A nanobody against a Parabacteroides RelE/StbE family toxin

The starting design is a 120-residue nanobody (VHH) that sets its three CDRs and part of its framework against a helix and adjoining loop of the target, a RelE/StbE family addiction module toxin from Parabacteroides.

Target: MKIIWDPLVKQQIEQIFRFNQTTFGTSKAKHIVESIYQHINLLKKFPLMGTIEQNTTDWAPPYRYLVEKHCKIYYTVDKDVIYVALIWDTRQDPQKLWTILK

Starting design: EVQLVESGGGLVKPGGSLRLSCAASGFTFSDSDMAWFRQAPGKEREFVSAILPGGSTFYADSVKGRFTISRDNAKNSLYLQMNSLRAEDTAVYYCAASREGEDGYNTEYWGQGTLVTVSS

All structures and outcomes here are computed predictions, not measurements. Numbering is sequential along each chain rather than by an antibody scheme, and mutations are always in the binder.

Binder A35, F37, A96 and S98 gather around F46 in the target loop. On the target helix, binder D33 forms a salt bridge with K45, while CDR2 residues L52, S56 and F58 cover target Q38, H39 and L42. Binder N106 hydrogen-bonds to the backbone of target K44, and framework F47 and D61 rest on target M49 and V67, respectively.

Trial 1. D33A+F58Y+T107R removes the CDR1 salt bridge to target K45, adds a hydroxyl to the CDR2 ring on target Q38, H39 and L42, and changes a CDR3 residue with no stable contact. Under these mutations, predicted affinity moves upward, and the variant becomes the baseline. A33 packs against target K45 and F46, Y58 keeps target H39 and L42, and R107 stays free. Binder L52 loses target Q38, and binder N106 its hydrogen bond. Nonpolar packing around target F46 may outweigh these losses, though no mutation is isolated.

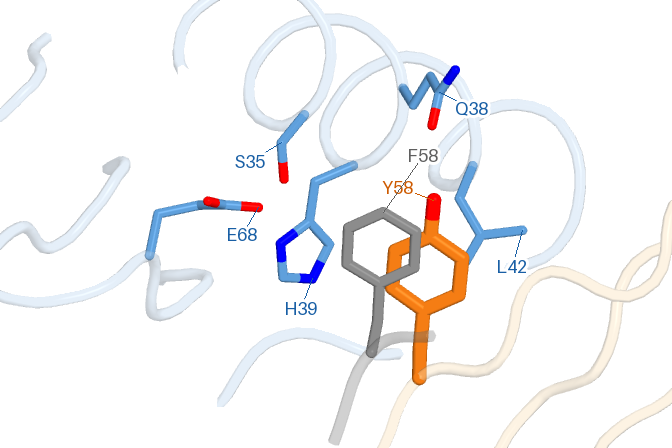
F58Y beside target S35, Q38, H39, L42 and E68, with the old side chain gray, the new one orange and target residues blue. These views use one predicted model apiece and draw its polar contacts as dashes; the text follows the consensus of the predictions, so the two can differ.

Trial 2. Y58F+N106Q takes the hydroxyl off the ring on target H39 and L42 and lengthens a CDR3 amide that grazes target K44 and K45. The variant is predicted to engage the target less strongly than the baseline. The binder shifts, with F58 on target Q38 and L42. It gains contacts, including with target L48 and K79, but binder F37, L52 and D61 leave target F46, L42 and V67, apparently a poor exchange.

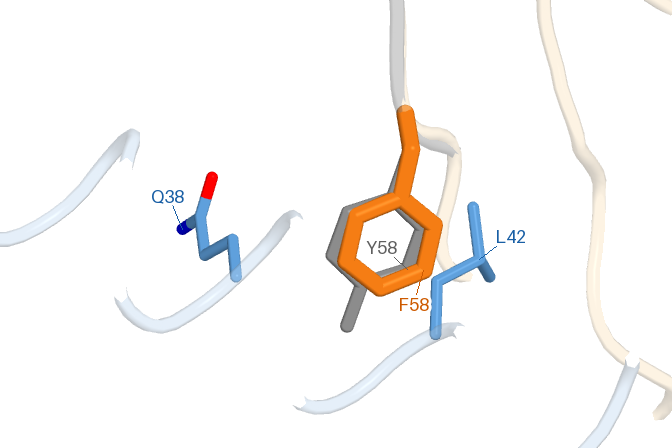
Y58F with target Q38 and L42, the old binder overlaid on the new pose.

Trial 3. Y58T+S98L replaces the same ring and a CDR3 serine that hydrogen-bonds to the target K45 backbone while touching K45 and F46. Once these mutations are made, the predicted interaction is severely undermined. No reliable pose emerges. Threonine may cover too little of the helix, or leucine may crowd the serine's site.

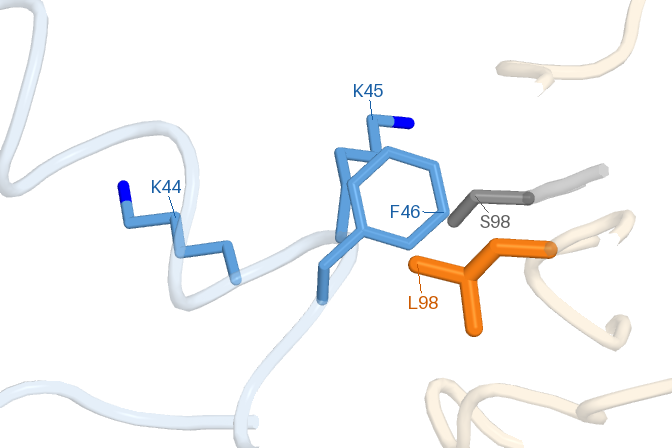
S98L with target K44, K45 and F46.

Trial 4. A35S+N106P alters a CDR1 alanine against target F46 and the asparagine near target K44 and K45. This binder is predicted to bind far more weakly than the baseline and cannot be placed with confidence. A hydroxyl beside the aromatic ring, or proline's constraint on CDR3, could be responsible.

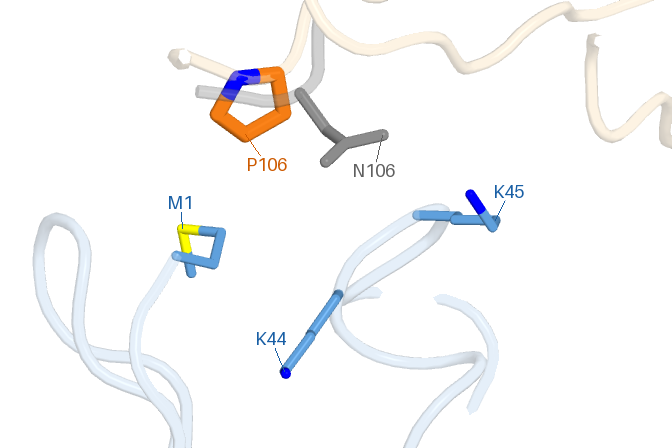
N106P with target M1, K44 and K45, the variant overlaid on the earlier pose.

Trial 5. Y58F+S98T+E108S changes the ring on target H39 and L42, the serine on target K45 and F46, and a CDR3 glutamate skimming target K45, F46 and P47. Under this set, computed affinity moves downward. The pose is uncertain, so contacts offer no explanation. Y58F is shared with trial 2, hinting that the hydroxyl helps.

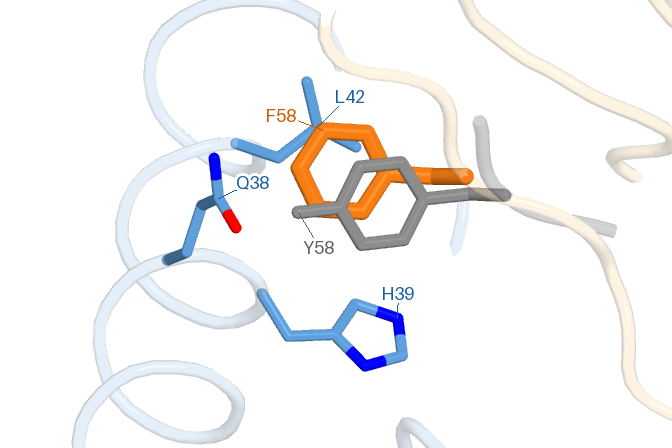
Y58F with target Q38, H39 and L42.

Trial 6. L52T+S56K+N106D replaces a leucine on target L42, a serine now without a steady partner, and the asparagine near target K44 and K45. The variant is predicted to engage the target more strongly than the baseline, and all three mutations carry forward. D106 forms a salt bridge with target K45, K56 hydrogen-bonds to target Q38, and T52 only brushes target L42. The polar contacts plausibly drive the gain, with target K45 again having an acidic partner.

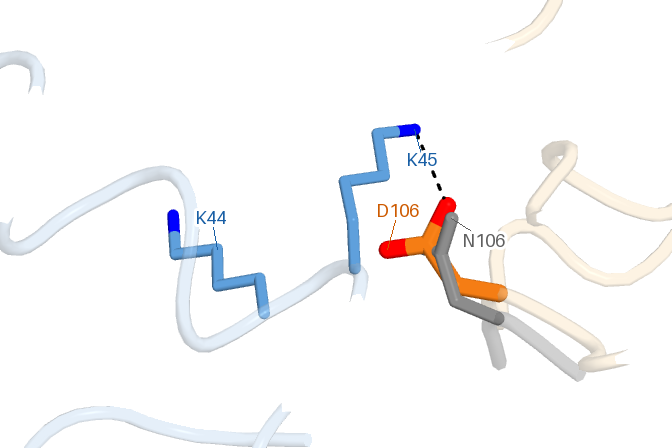
N106D with target K44 and K45.

Trial 7. A97L+D106Y enlarges a CDR3 alanine at the edge of target F46 and replaces the aspartate paired with target K45. Once both are made, the modelled interaction is undermined. Y106 lies against target K45 without a salt bridge, L97 gains nothing, and binder A33 loses target F46. Either lost contact could account for the decline.

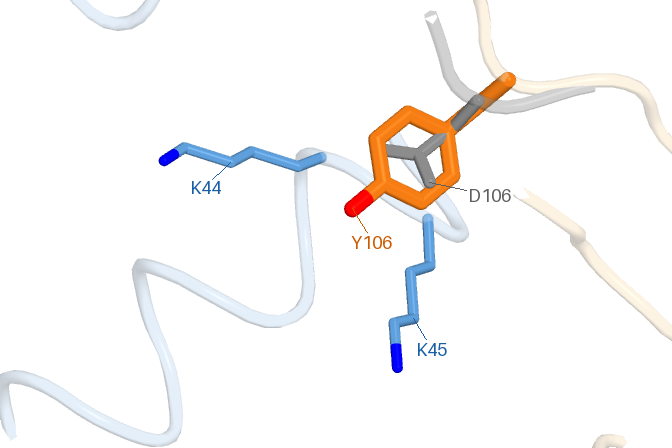
D106Y with target K44 and K45.

Trial 8. S98N+R99E+D106P changes both CDR3 partners of target K45 and an arginine with no lasting contact. This binder is expected to bind far more weakly than the baseline. N98 keeps the serine's contacts, E99 remains free and binder Y58 gains target M49, but P106 leaves the target. The lost salt bridge and a constrained loop are likely causes.

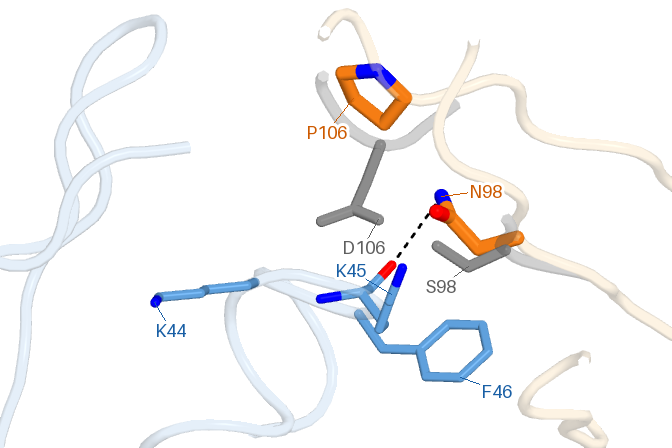
S98N and D106P with target K44, K45 and F46.

Trial 9. S98E+E108Q puts an acid in place of the serine on target K45 and F46 and neutralizes the glutamate skimming those residues and target P47. Under this pair, predicted affinity falls sharply. No dependable pose results. Glutamate at 98 may be too long, and costly to bury beside an aromatic ring.

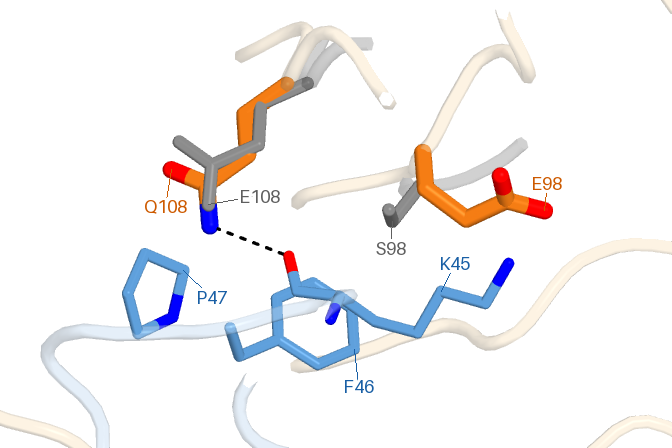
S98E and E108Q with target K45, F46 and P47.

Trial 10. Y58H+A97Y shrinks the ring on target H39 and L42 and adds bulk to the alanine bordering target F46. The variant is modelled to engage the target much less strongly than the baseline. Its placement is unresolved; poorer helix coverage and crowding at the base of CDR3 are both possible.

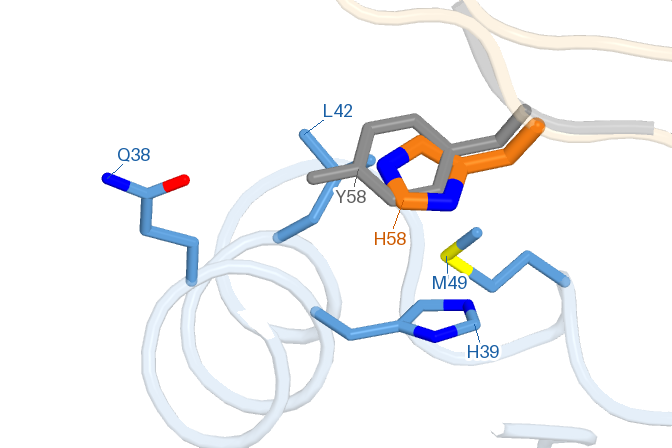
Y58H with target Q38, H39, L42 and M49.

Trial 11. T52M+D106S replaces the threonine brushing target L42 and the aspartate paired with target K45. Once these are made, the predicted interaction is greatly weakened. M52 packs against target L42 and K45, and S106 hydrogen-bonds to the target K44 backbone. These contacts apparently fail to replace the salt bridge, and methionine may carry its own cost.

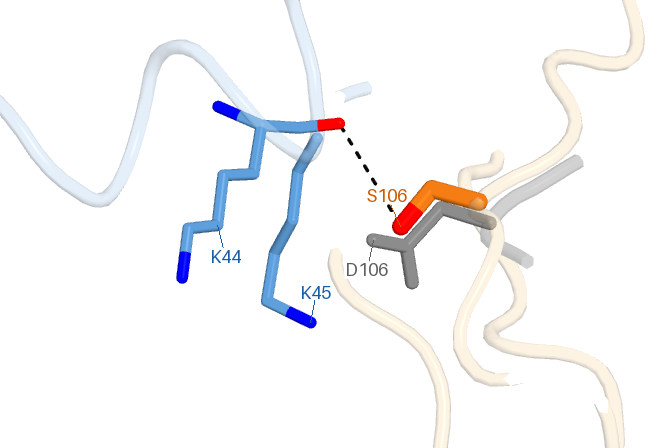
D106S with target K44 and K45.

Trial 12. A33M+M34L+S98W enlarges two small residues on target K45 and F46 and changes a CDR1 methionine that scarcely reaches F46. This binder is predicted to bind far more weakly than the baseline. It has no trustworthy pose, plausibly because methionine and tryptophan overfill a close-fitting site.

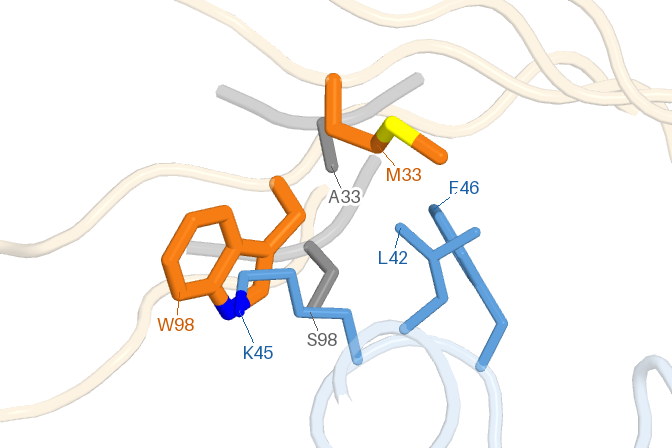
A33M and S98W with target L42, K45 and F46.

Trial 13. D106Y+E108L replaces the acid paired with target K45 and the one skimming target K45, F46 and P47. Under these mutations, predicted affinity hardly moves, and the baseline stays. Y106 lies along target K44 and K45, and L108 packs against target F46. Since D106Y accompanies a decline in trial 7, the leucine may be offsetting the lost salt bridge.

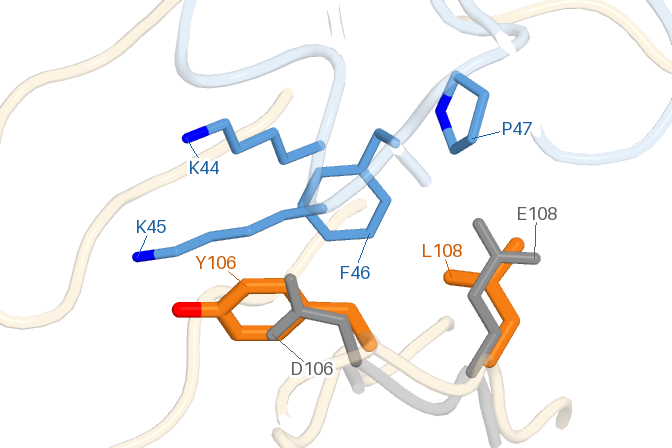
D106Y and E108L with target K44, K45, F46 and P47.

Trial 14. M34V+K56L+S98Y changes the methionine near target F46, the lysine bonded to target Q38 and the serine bonded to target K45. The variant is expected to engage the target far less strongly than the baseline. No clear pose is found. Leucine cannot make the lysine's hydrogen bond, and tyrosine probably crowds position 98.

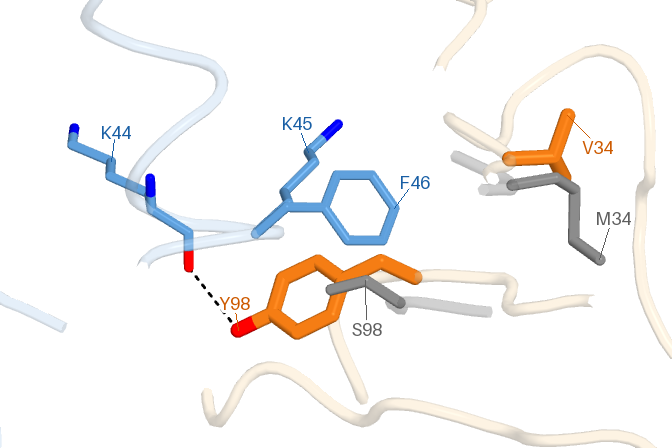
S98Y and M34V with target K44, K45 and F46.

Trial 15. S98G+Y105F+D106E alters both CDR3 partners of target K45 and a tyrosine grazing target M1. Once these are made, the computed interaction is undermined. E106 keeps the salt bridge and reaches target K44, F105 brushes target M1 and D80, and binder E108 settles against target F46. G98 loses the serine's hydrogen bond and close packing, which seems the likeliest cost.

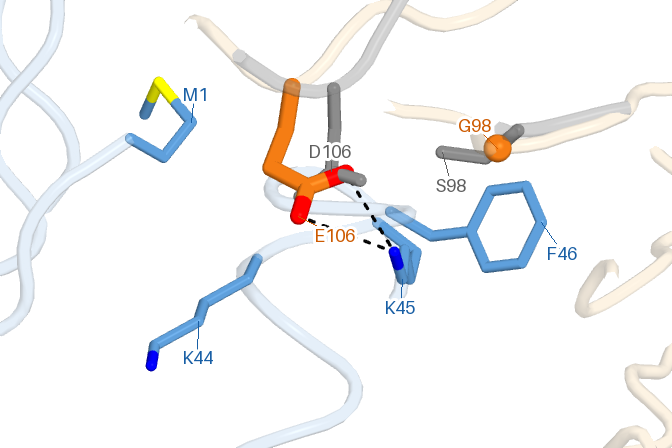
D106E and S98G with target M1, K44, K45 and F46.

Trial 16. T52D+Y105V replaces residues in glancing contact with target L42 and M1, respectively. This binder is predicted to bind about as strongly as the baseline, which is retained. Neither new residue holds a contact, suggesting that the old ones contribute little.

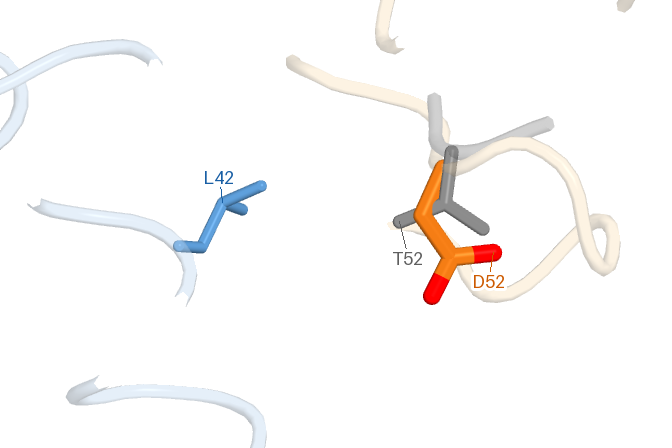
T52D with target L42.

Trial 17. Y105E+E108L changes the tyrosine near target M1 and the glutamate skimming target K45, F46 and P47. Under this pair, predicted affinity moves upward, and both mutations enter the baseline. E105 hydrogen-bonds to the target M1 backbone, and L108 packs against target F46. Leucine likely suits the aromatic surface better than a charged group does, consistent with trial 13, although E105 may share the credit.

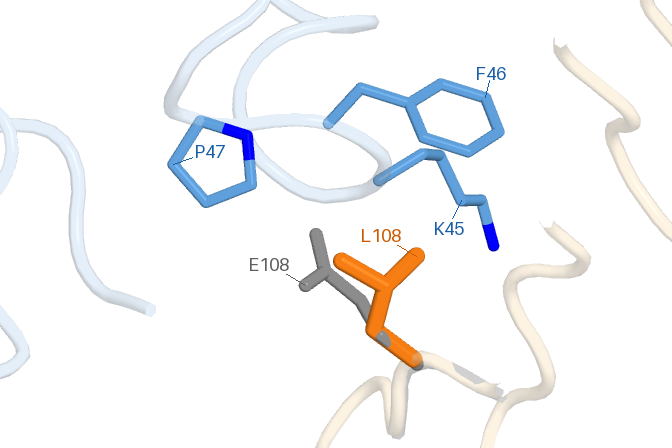
E108L with target K45, F46 and P47.

Trial 18. R99E+E102P changes two CDR3 residues with no stable target contact. The variant is modelled to engage the target about as strongly as the baseline and is not kept. Both positions remain off the interface, which suggests that R99E is not the main liability in trial 8.

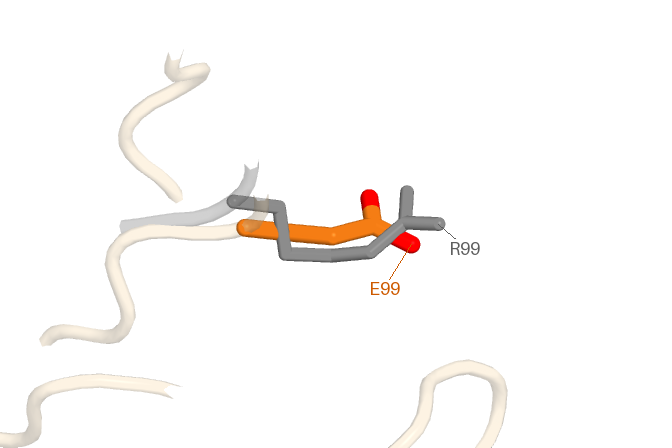
R99E, with no target residue near enough to draw.

Trial 19. S32A+E102P pairs the same proline mutation with a change to a CDR1 serine that also lacks a target partner. Once both are made, the predicted interaction is essentially preserved, and the baseline stands. Neither new residue engages the target, which probably explains the tolerance.

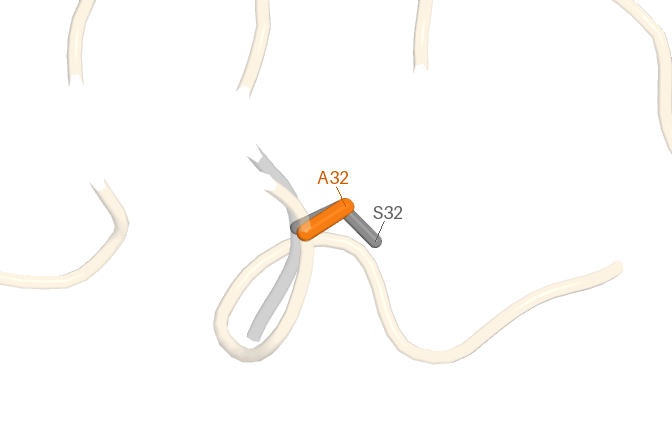
S32A, with no target residue near enough to draw.

The best design comes from trial 17 and carries D33A+L52T+S56K+F58Y+Y105E+N106D+T107R+E108L. It is predicted to bind far more strongly than the starting design, with a confidently modelled interface.

Final design: EVQLVESGGGLVKPGGSLRLSCAASGFTFSDSAMAWFRQAPGKEREFVSAITPGGKTYYADSVKGRFTISRDNAKNSLYLQMNSLRAEDTAVYYCAASREGEDGEDRLYWGQGTLVTVSS

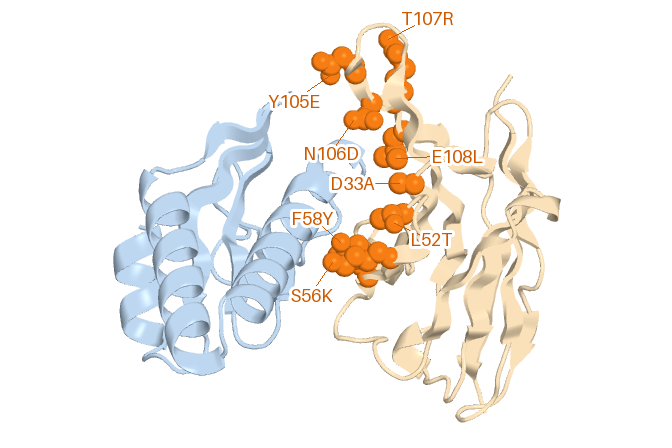
The final complex, with the target pale blue, the binder pale orange and side chains that differ from the start as orange spheres.

The predictions favor a snug, nonpolar surround for target F46, built from small alanines at binder 33, 35 and 50, phenylalanine at 37 and leucine at 108, with binder F47 covering target M49. At target K45 they favor aspartate at binder 106 for the charge and serine at 98 for the backbone. Further along the helix, tyrosine at binder 58 covers target H39 and L42, and lysine at 56 donates a hydrogen bond to target Q38. Glutamate at binder 105 adds a bond to the target M1 backbone.

They argue against replacing binder S98, especially with anything bulky, against proline at 106, and against giving up Y58 or the salt bridge without compensation. Binder positions 32, 99 and 102 appear tolerant. Because every trial combines mutations, each of these single-position preferences remains an inference.